Side-chain substitutions in a minibinder against a bacterial MerR-type HTH domain

The starting design was a helical minibinder of 91 residues, modelled against a bacterial HTH merR-type domain-containing protein.

Target sequence: MQRSQAAQENIEGVYIISVAARILEMHPQTLRKYERVGLVRPSRTVGMLRLYSEEDVARLRLIKHLVGDLGLNLAGVQLALGLFNRLVQMKARVRTLKGDELKHSLSGSIDDMLELLHARLR

Starting binder sequence: MSIEEELELIFRLFFFSYKLNGDFDEDELKEAVEGFAKKYIKNEDDFEEVMKEAKSLGKKFKKEGNKILEKIVDLAEKYLNEYWEKFKKSQ

Predicted structure:
């Protein structure tokens, strides 16, 4: 399909590891480590290259903050990211859902976060 | 995506690295070319086809006057030849 013109947008929205590392001011080996432990999952659709999206870069920037500014080890980062993802989902739900649907969605998200902390409320 | 389209996309990603960083990582390019070669080169006919497409892109980039893309293609041809020599020895 002539959709190879859309490949121009893919190039502008994706980065090889050396470029992502430069943008994030991180060492490429650190990016490989984060992939290996599951903190980021870059695409591999072109030449088996790691292709980092803008979302991947934003996620890595958060991880850098958690490690560098807050001093979390990788397990702490995984926990923090799990909680962060749930908080973002809750904020989006507050904007779009109402009534009982919102109540159930928030309750479920809270339960999920408590489970990440190995705590459960009745 | 065709072989030529995938090769050109690889080369332009490394050209973007050059535009942003003032250089590109040759070891990273080598890994990309080897991954590409592993996907597409199963025999000598495949190797000849891939080399033909790489040379075609080199001519295209020369017409565009893009010396950095020309360098990237030259390196890729080198890595493809190295891959093929290793492939033959493993048979």
């Amino acid at each position: 399909m002539q959709r190879s013109q859309a490949a121009q947008e893919n190039i502008e929205g994706v980065y090889i590891i050396s470029v992502a590392a430069r943008i994030l001011e991180m060492h490429p080996q650190t990016l490989r480590k984060y992939e290996r432990v599951g903190l980021v999952r870059p695409s591999r659709t072109v030449g088996m290259l790691r292709l980092y999206s803008e979302e991947d870069v934003a996620r890595l920037r958060l991880i850098k903050h958690l490690v560098g500014d807050l001093g979390l080890n990788l397990a702490g980062v995984q926990l923090a990211l799990g909680l962060f993802n749930r908080l973002v989902q809750m904020k989006a739900r507050v904007r779009t859902l109402k009534g009982d649907e919102l109540k159930h969605s928030l309750s479920g998200s809270i339960d999920d976060m408590l489970e990440l902390l190995h705590a459960r409320l009745r | 995506m065709s072989i030529e389209e995938e090769l050109e996309l690889i080369f332009r990603l490394f050209f973007f690295s050059y535009k942003l960083n003032g250089d590109f990582d040759e070891d990273e390019l080598k890994e990309a070319v080897e991954g590409f070669a592993k996907k597409y080169i199963k025999n000598e006919d495949d190797f000849e086809e891939v080399m033909k497409e790489a040379k075609s892109l080199g001519k295209k980039f020369k017409k565009e006057g893009n010396k950095i893309l020309e360098k990237i293609v030259d390196l890729a041809e080198k890595y493809l030849n190295e891959y093929w020599e290793k492939f033959k020895k493993s048979q």

The binder met the target mainly through its first two helices. On helix 1, L9, I10, L13 and F14 lay against a nonpolar surface formed by target I11, I16, V46 and L49, and E6 hydrogen-bonded to the backbone of target G47. Further along, binder F16, L20 and N21 covered target Y15, V19, R22 and I23. On helix 2, E28 hydrogen-bonded to target I17 and S18, E31 formed a salt bridge with target R32, and A32 touched target L49.

All structures, and all verdicts on whether binding rose, fell or held, came from computation rather than experiment. Each design carried one substitution in the binder and was compared with the baseline, the best design up to that point.

1. D25→Y was predicted to be neutral. The loop aspartate had only grazed target S18, whereas the tyrosine rested against it. Binder E28 meanwhile lost its hydrogen bond to the backbone of target I17, and small gains and losses may have cancelled. The starting design remained the baseline.

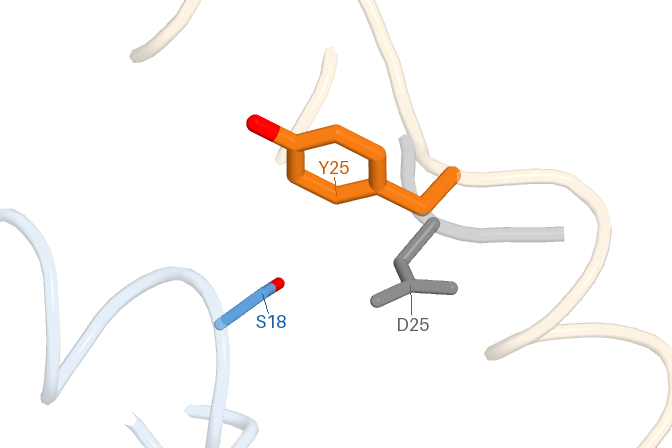
D25→Y beside target S18, with the old side chain in gray, the new one in orange and the target in blue. Here and below, any dashes link polar atoms that lie close in one sampled model; the description keeps to bonds found in a majority of the models.

2. L13→V was predicted to be tolerated, with no net gain. Valine kept the leucine's contacts with target I11 and I16, although the binder shifted and traded some contacts elsewhere. A shorter hydrocarbon side chain apparently still suited this nonpolar patch. The baseline kept leucine.

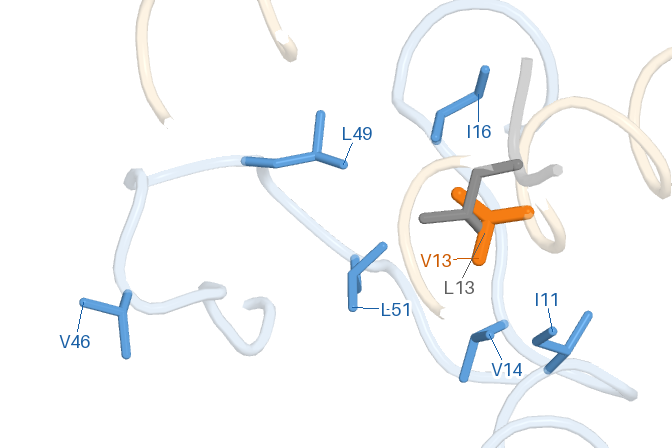
L13→V with target I11, V14, I16 and L51.

3. With E28→L, predicted affinity decreased. The glutamate had lain against target I16 and hydrogen-bonded to the backbone of I17 and S18 and to the serine itself. Leucine's side chain cannot accept hydrogen bonds, which may explain the loss, but the variant could not be placed reliably on the target. It was dropped.

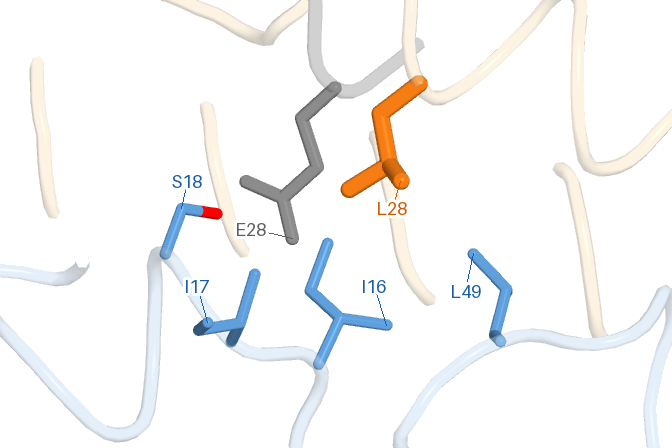
E28→L with target I16, I17, S18 and L49.

4. E6→R gave a poorer predicted binder and was discarded. The glutamate had hydrogen-bonded to the backbone of target G47. Arginine is longer, oppositely charged and a donor rather than an acceptor, but its model was too uncertain to show which difference mattered.

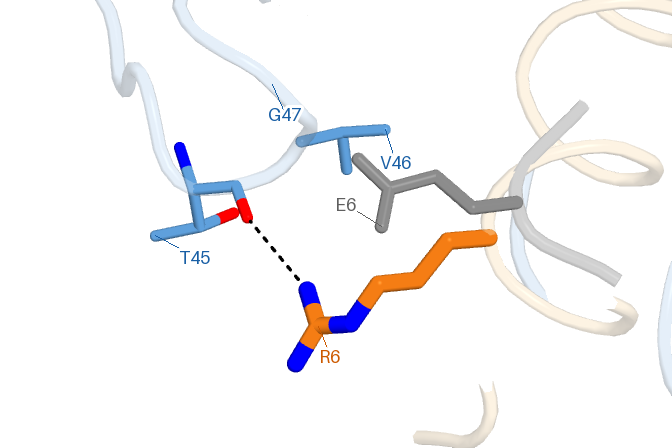
E6→R near target T45, V46 and G47.

5. K39→Y produced a large increase in predicted affinity. The lysine on helix 2 had no lasting contact with the target, whereas the tyrosine settled against target V46, as did the neighboring binder Y40. Aromatic rings plausibly covered this nonpolar side chain better than a flexible, charged lysine could. The gain came even though binder E6 lost its hydrogen bond to target G47, and binder L9 and F14 lost contact with target V46 and L49, respectively. This design became the baseline.

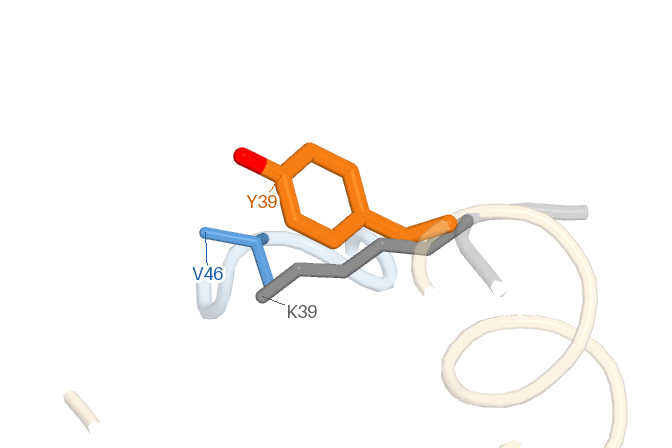
K39→Y beside target V46.

6. L13→E was predicted to be severely damaging. In the current baseline, the leucine sat against target V14 and I16. No dependable binding mode emerged for glutamate, probably because placing a carboxylate among hydrocarbons strips away its water without supplying a partner. Leucine stayed.

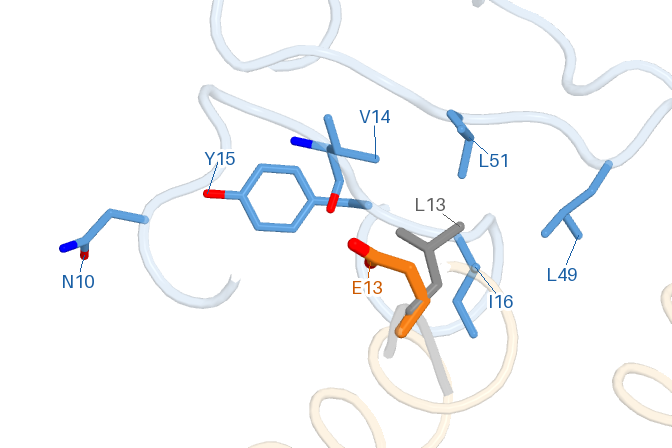
L13→E with target V14, Y15, I16 and L51.

7. L13→T was predicted to be strongly deleterious. The variant's position on the target was uncertain, so nothing could be seen to replace the leucine's contacts with target V14 and I16. Threonine resembles valine in shape but carries a hydroxyl, which points to polarity as the problem, although valine had been tested on an earlier baseline. The substitution was rejected.

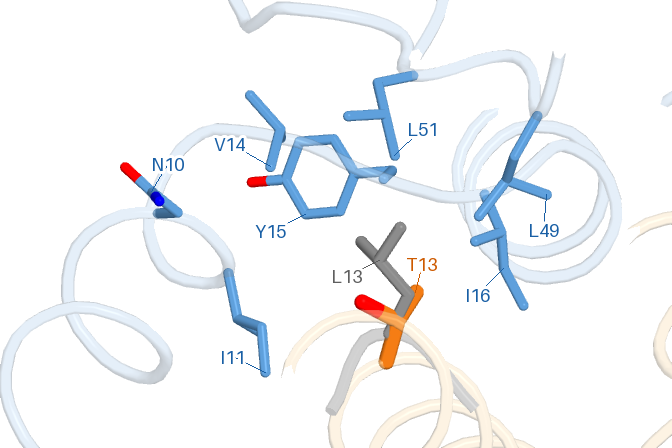
L13→T with target I11, V14, I16 and L51.

8. F16→K was predicted to be beneficial. The phenylalanine on helix 1 had leaned on target N10, Y15 and V19. Lysine kept the contact with Y15 and added hydrogen bonds to the backbone of target I11 and V14. Its hydrocarbon stem could lie along the ring while its amine reached backbone carbonyls, a likely reason for the gain. Binder E4 also formed a salt bridge with target R3, and binder E8 met target A7. K16 joined Y39 in the baseline.

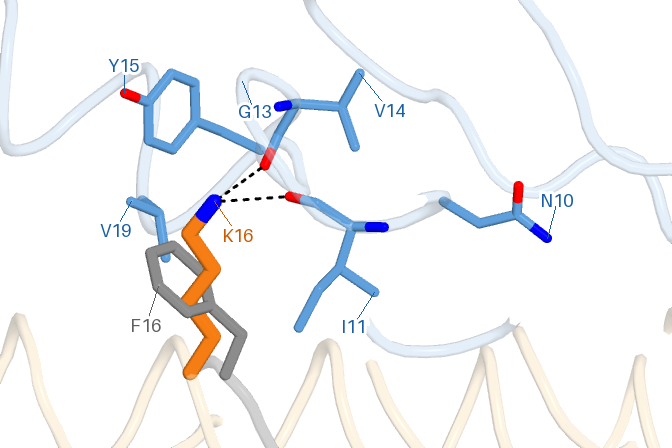
F16→K with target N10, I11, V14, Y15 and V19.

9. L13→F made a much poorer predicted binder. The leucine now touched target I11, I16 and L51, and phenylalanine reached all three plus V14, while binder L9 replaced R12 against target I11. These contacts did not explain the loss, though the rigid ring may have been too bulky for the site. The baseline was unchanged.

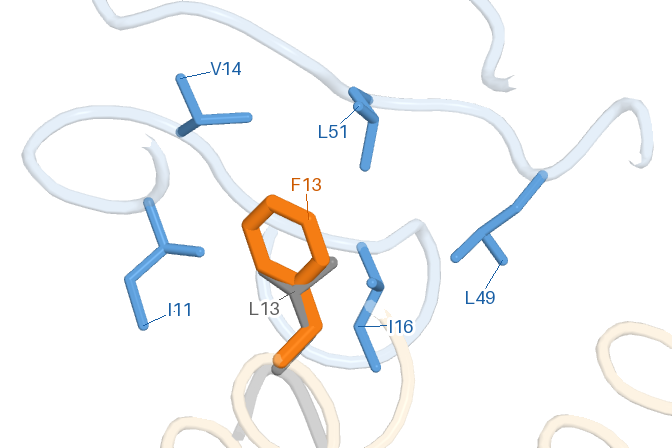
L13→F with target I11, V14, I16 and L51.

10. V73→A left predicted affinity about the same. This position on helix 4 made no persistent contact with the target as either residue, so shortening it removed nothing from the interface. It was not carried forward.

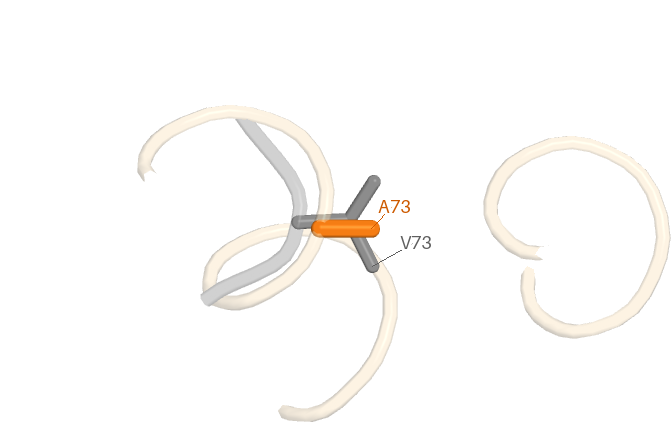
V73→A, with no target residue near enough to show.

11. E4→L was predicted to be tolerated. The glutamate near the start of helix 1 had formed a salt bridge with target R3, and leucine found no regular partner. The ion pair therefore seemed to contribute little, as is common where water competes for the charges. Glutamate was retained.

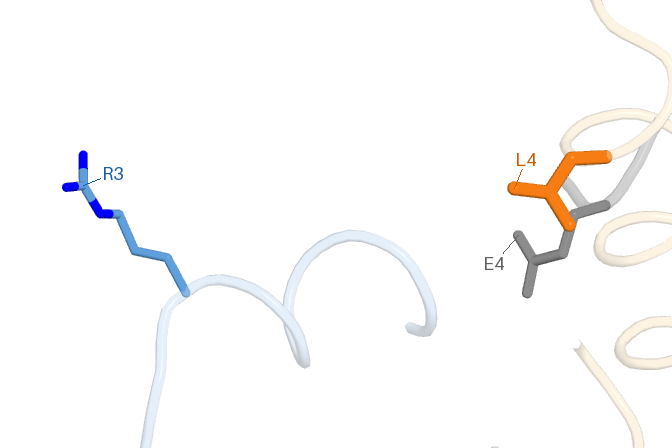
E4→L near target R3.

12. N21→F was predicted to stabilize the complex. The asparagine, late in helix 1, had touched only target R22, while phenylalanine lay against both R22 and V19. An aromatic ring suits a valine and the long stem of an arginine, which may account for the improvement. Binder D23 also gained a salt bridge with target R22, and binder L13 regained target V14, though binder L20 left target Y15. F21 was added to the baseline.

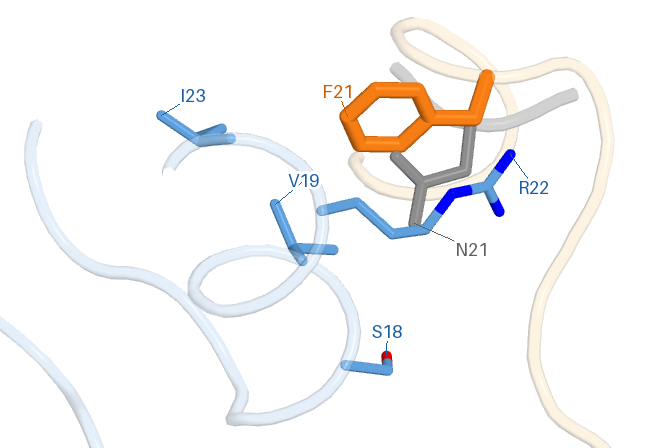
N21→F with target S18, V19, R22 and I23.

13. L29→F was predicted to be neutral. Although next to binder E28 on helix 2, neither leucine nor phenylalanine engaged the target consistently. The baseline stood.

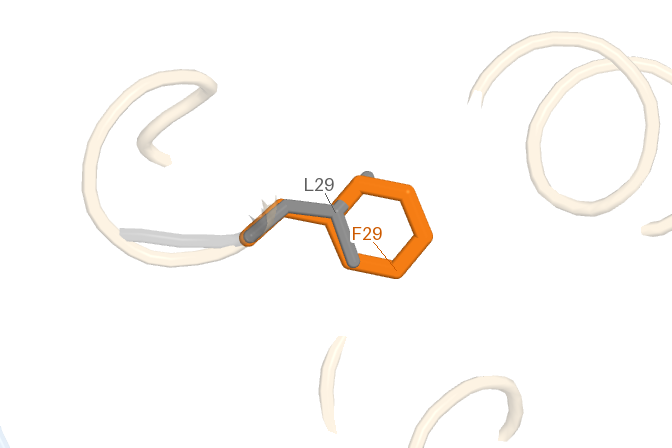
L29→F, with no target residue close enough to be drawn.

14. After N81→E, predicted affinity was essentially unchanged. The helix 4 position stayed out of the interface, so the added charge had no target partner. The substitution was not kept.

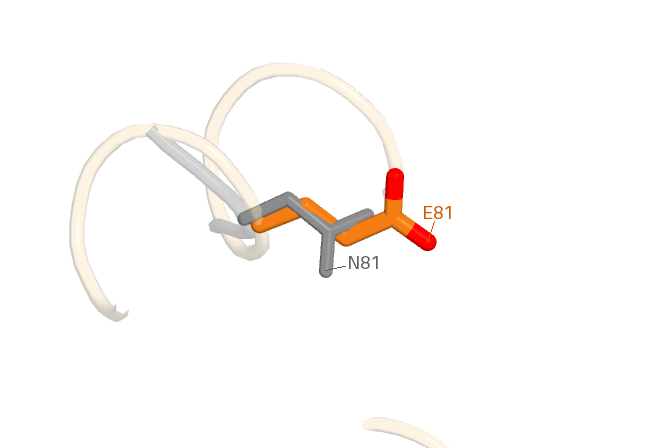
N81→E, shown without target residues because none lies close by.

15. E28→Y was predicted to destabilize the complex. Tyrosine touched target I16, I17 and L49 but did not reproduce the glutamate's hydrogen bonds to the I17 backbone and S18, and binder A32 lost target L49. New polar contacts from binder E6 and E31 evidently did not compensate. Glutamate stayed in the baseline.

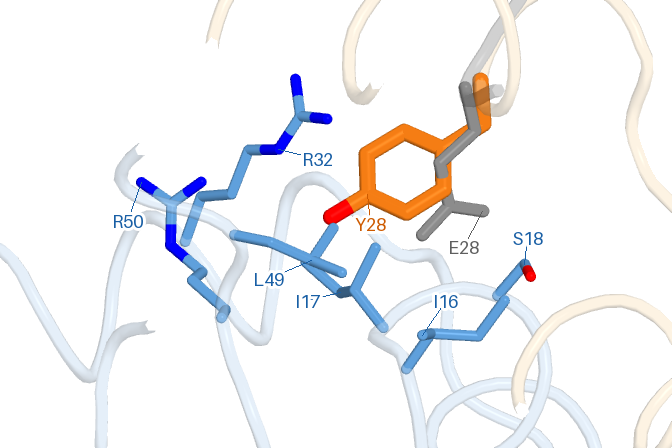
E28→Y with target I16, I17, S18 and L49.

16. With E28→F, predicted affinity fell. The ring rested on target I17, S18 and P28, again without the glutamate's hydrogen bonds, and binder A32 again left target L49. Together with leucine and tyrosine, this suggested that nonpolar contact could not replace the carboxylate's bonding here. The design was set aside.

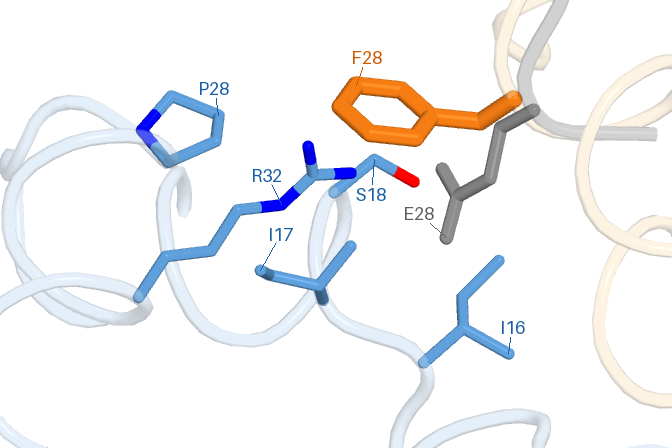
E28→F with target I16, I17, S18 and P28.

17. F47→Y was neither a better nor a poorer predicted binder. On helix 3, neither ring held a contact with the target, leaving the added hydroxyl no role at the interface. The baseline was kept.

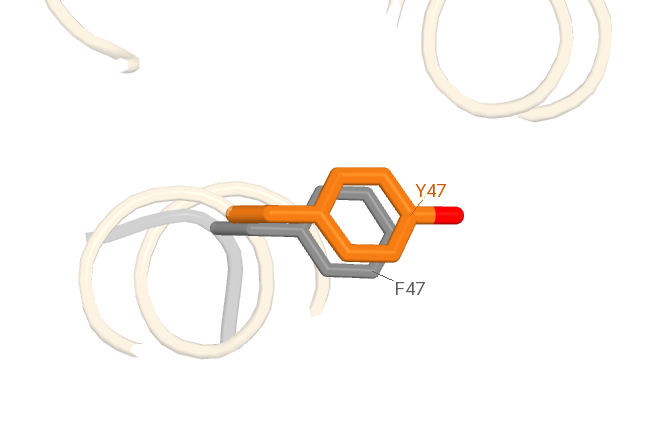
F47→Y, with no target residue within drawing range.

The best design combined K39→Y, F16→K and N21→F. It was a far better predicted binder than the starting design, and its interface was modelled with confidence.

Final binder sequence: MSIEEELELIFRLFFKSYKLFGDFDEDELKEAVEGFAKYYIKNEDDFEEVMKEAKSLGKKFKKEGNKILEKIVDLAEKYLNEYWEKFKKSQ

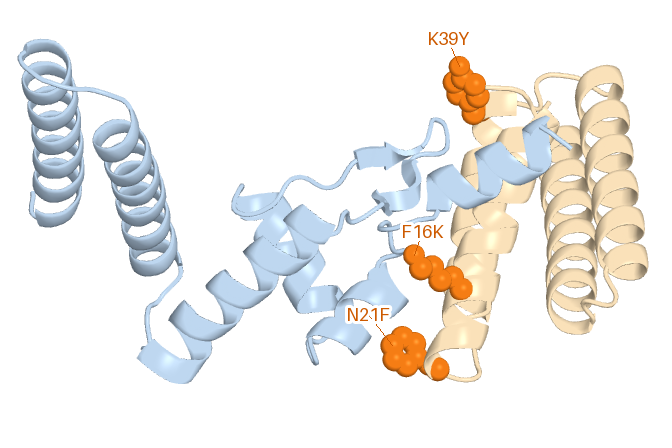
The whole final complex, with the target in pale blue, the binder in pale orange and the side chains that differ from the start as orange spheres.

Overall, the predictions favored a binder that covered the target's nonpolar patches and hydrogen-bonded to the backbone between them. Aromatic rings did well at binder position 39, against target V46, and at position 21, against target V19 and R22. Position 13, facing target I11, V14 and I16, favored a medium-sized aliphatic side chain such as leucine. Polar partners were preferred at two sites: lysine at binder position 16 for the backbone of target I11 and V14, and glutamate at position 28 for the I17 backbone and S18 of the target.

The predictions argued against glutamate, threonine or phenylalanine at binder position 13, nonpolar or aromatic replacements at 28, and arginine at 6. The salt bridge to target R3 appeared dispensable, and the substitutions tried outside the interface, at binder positions 29, 47, 73 and 81, made little predicted difference.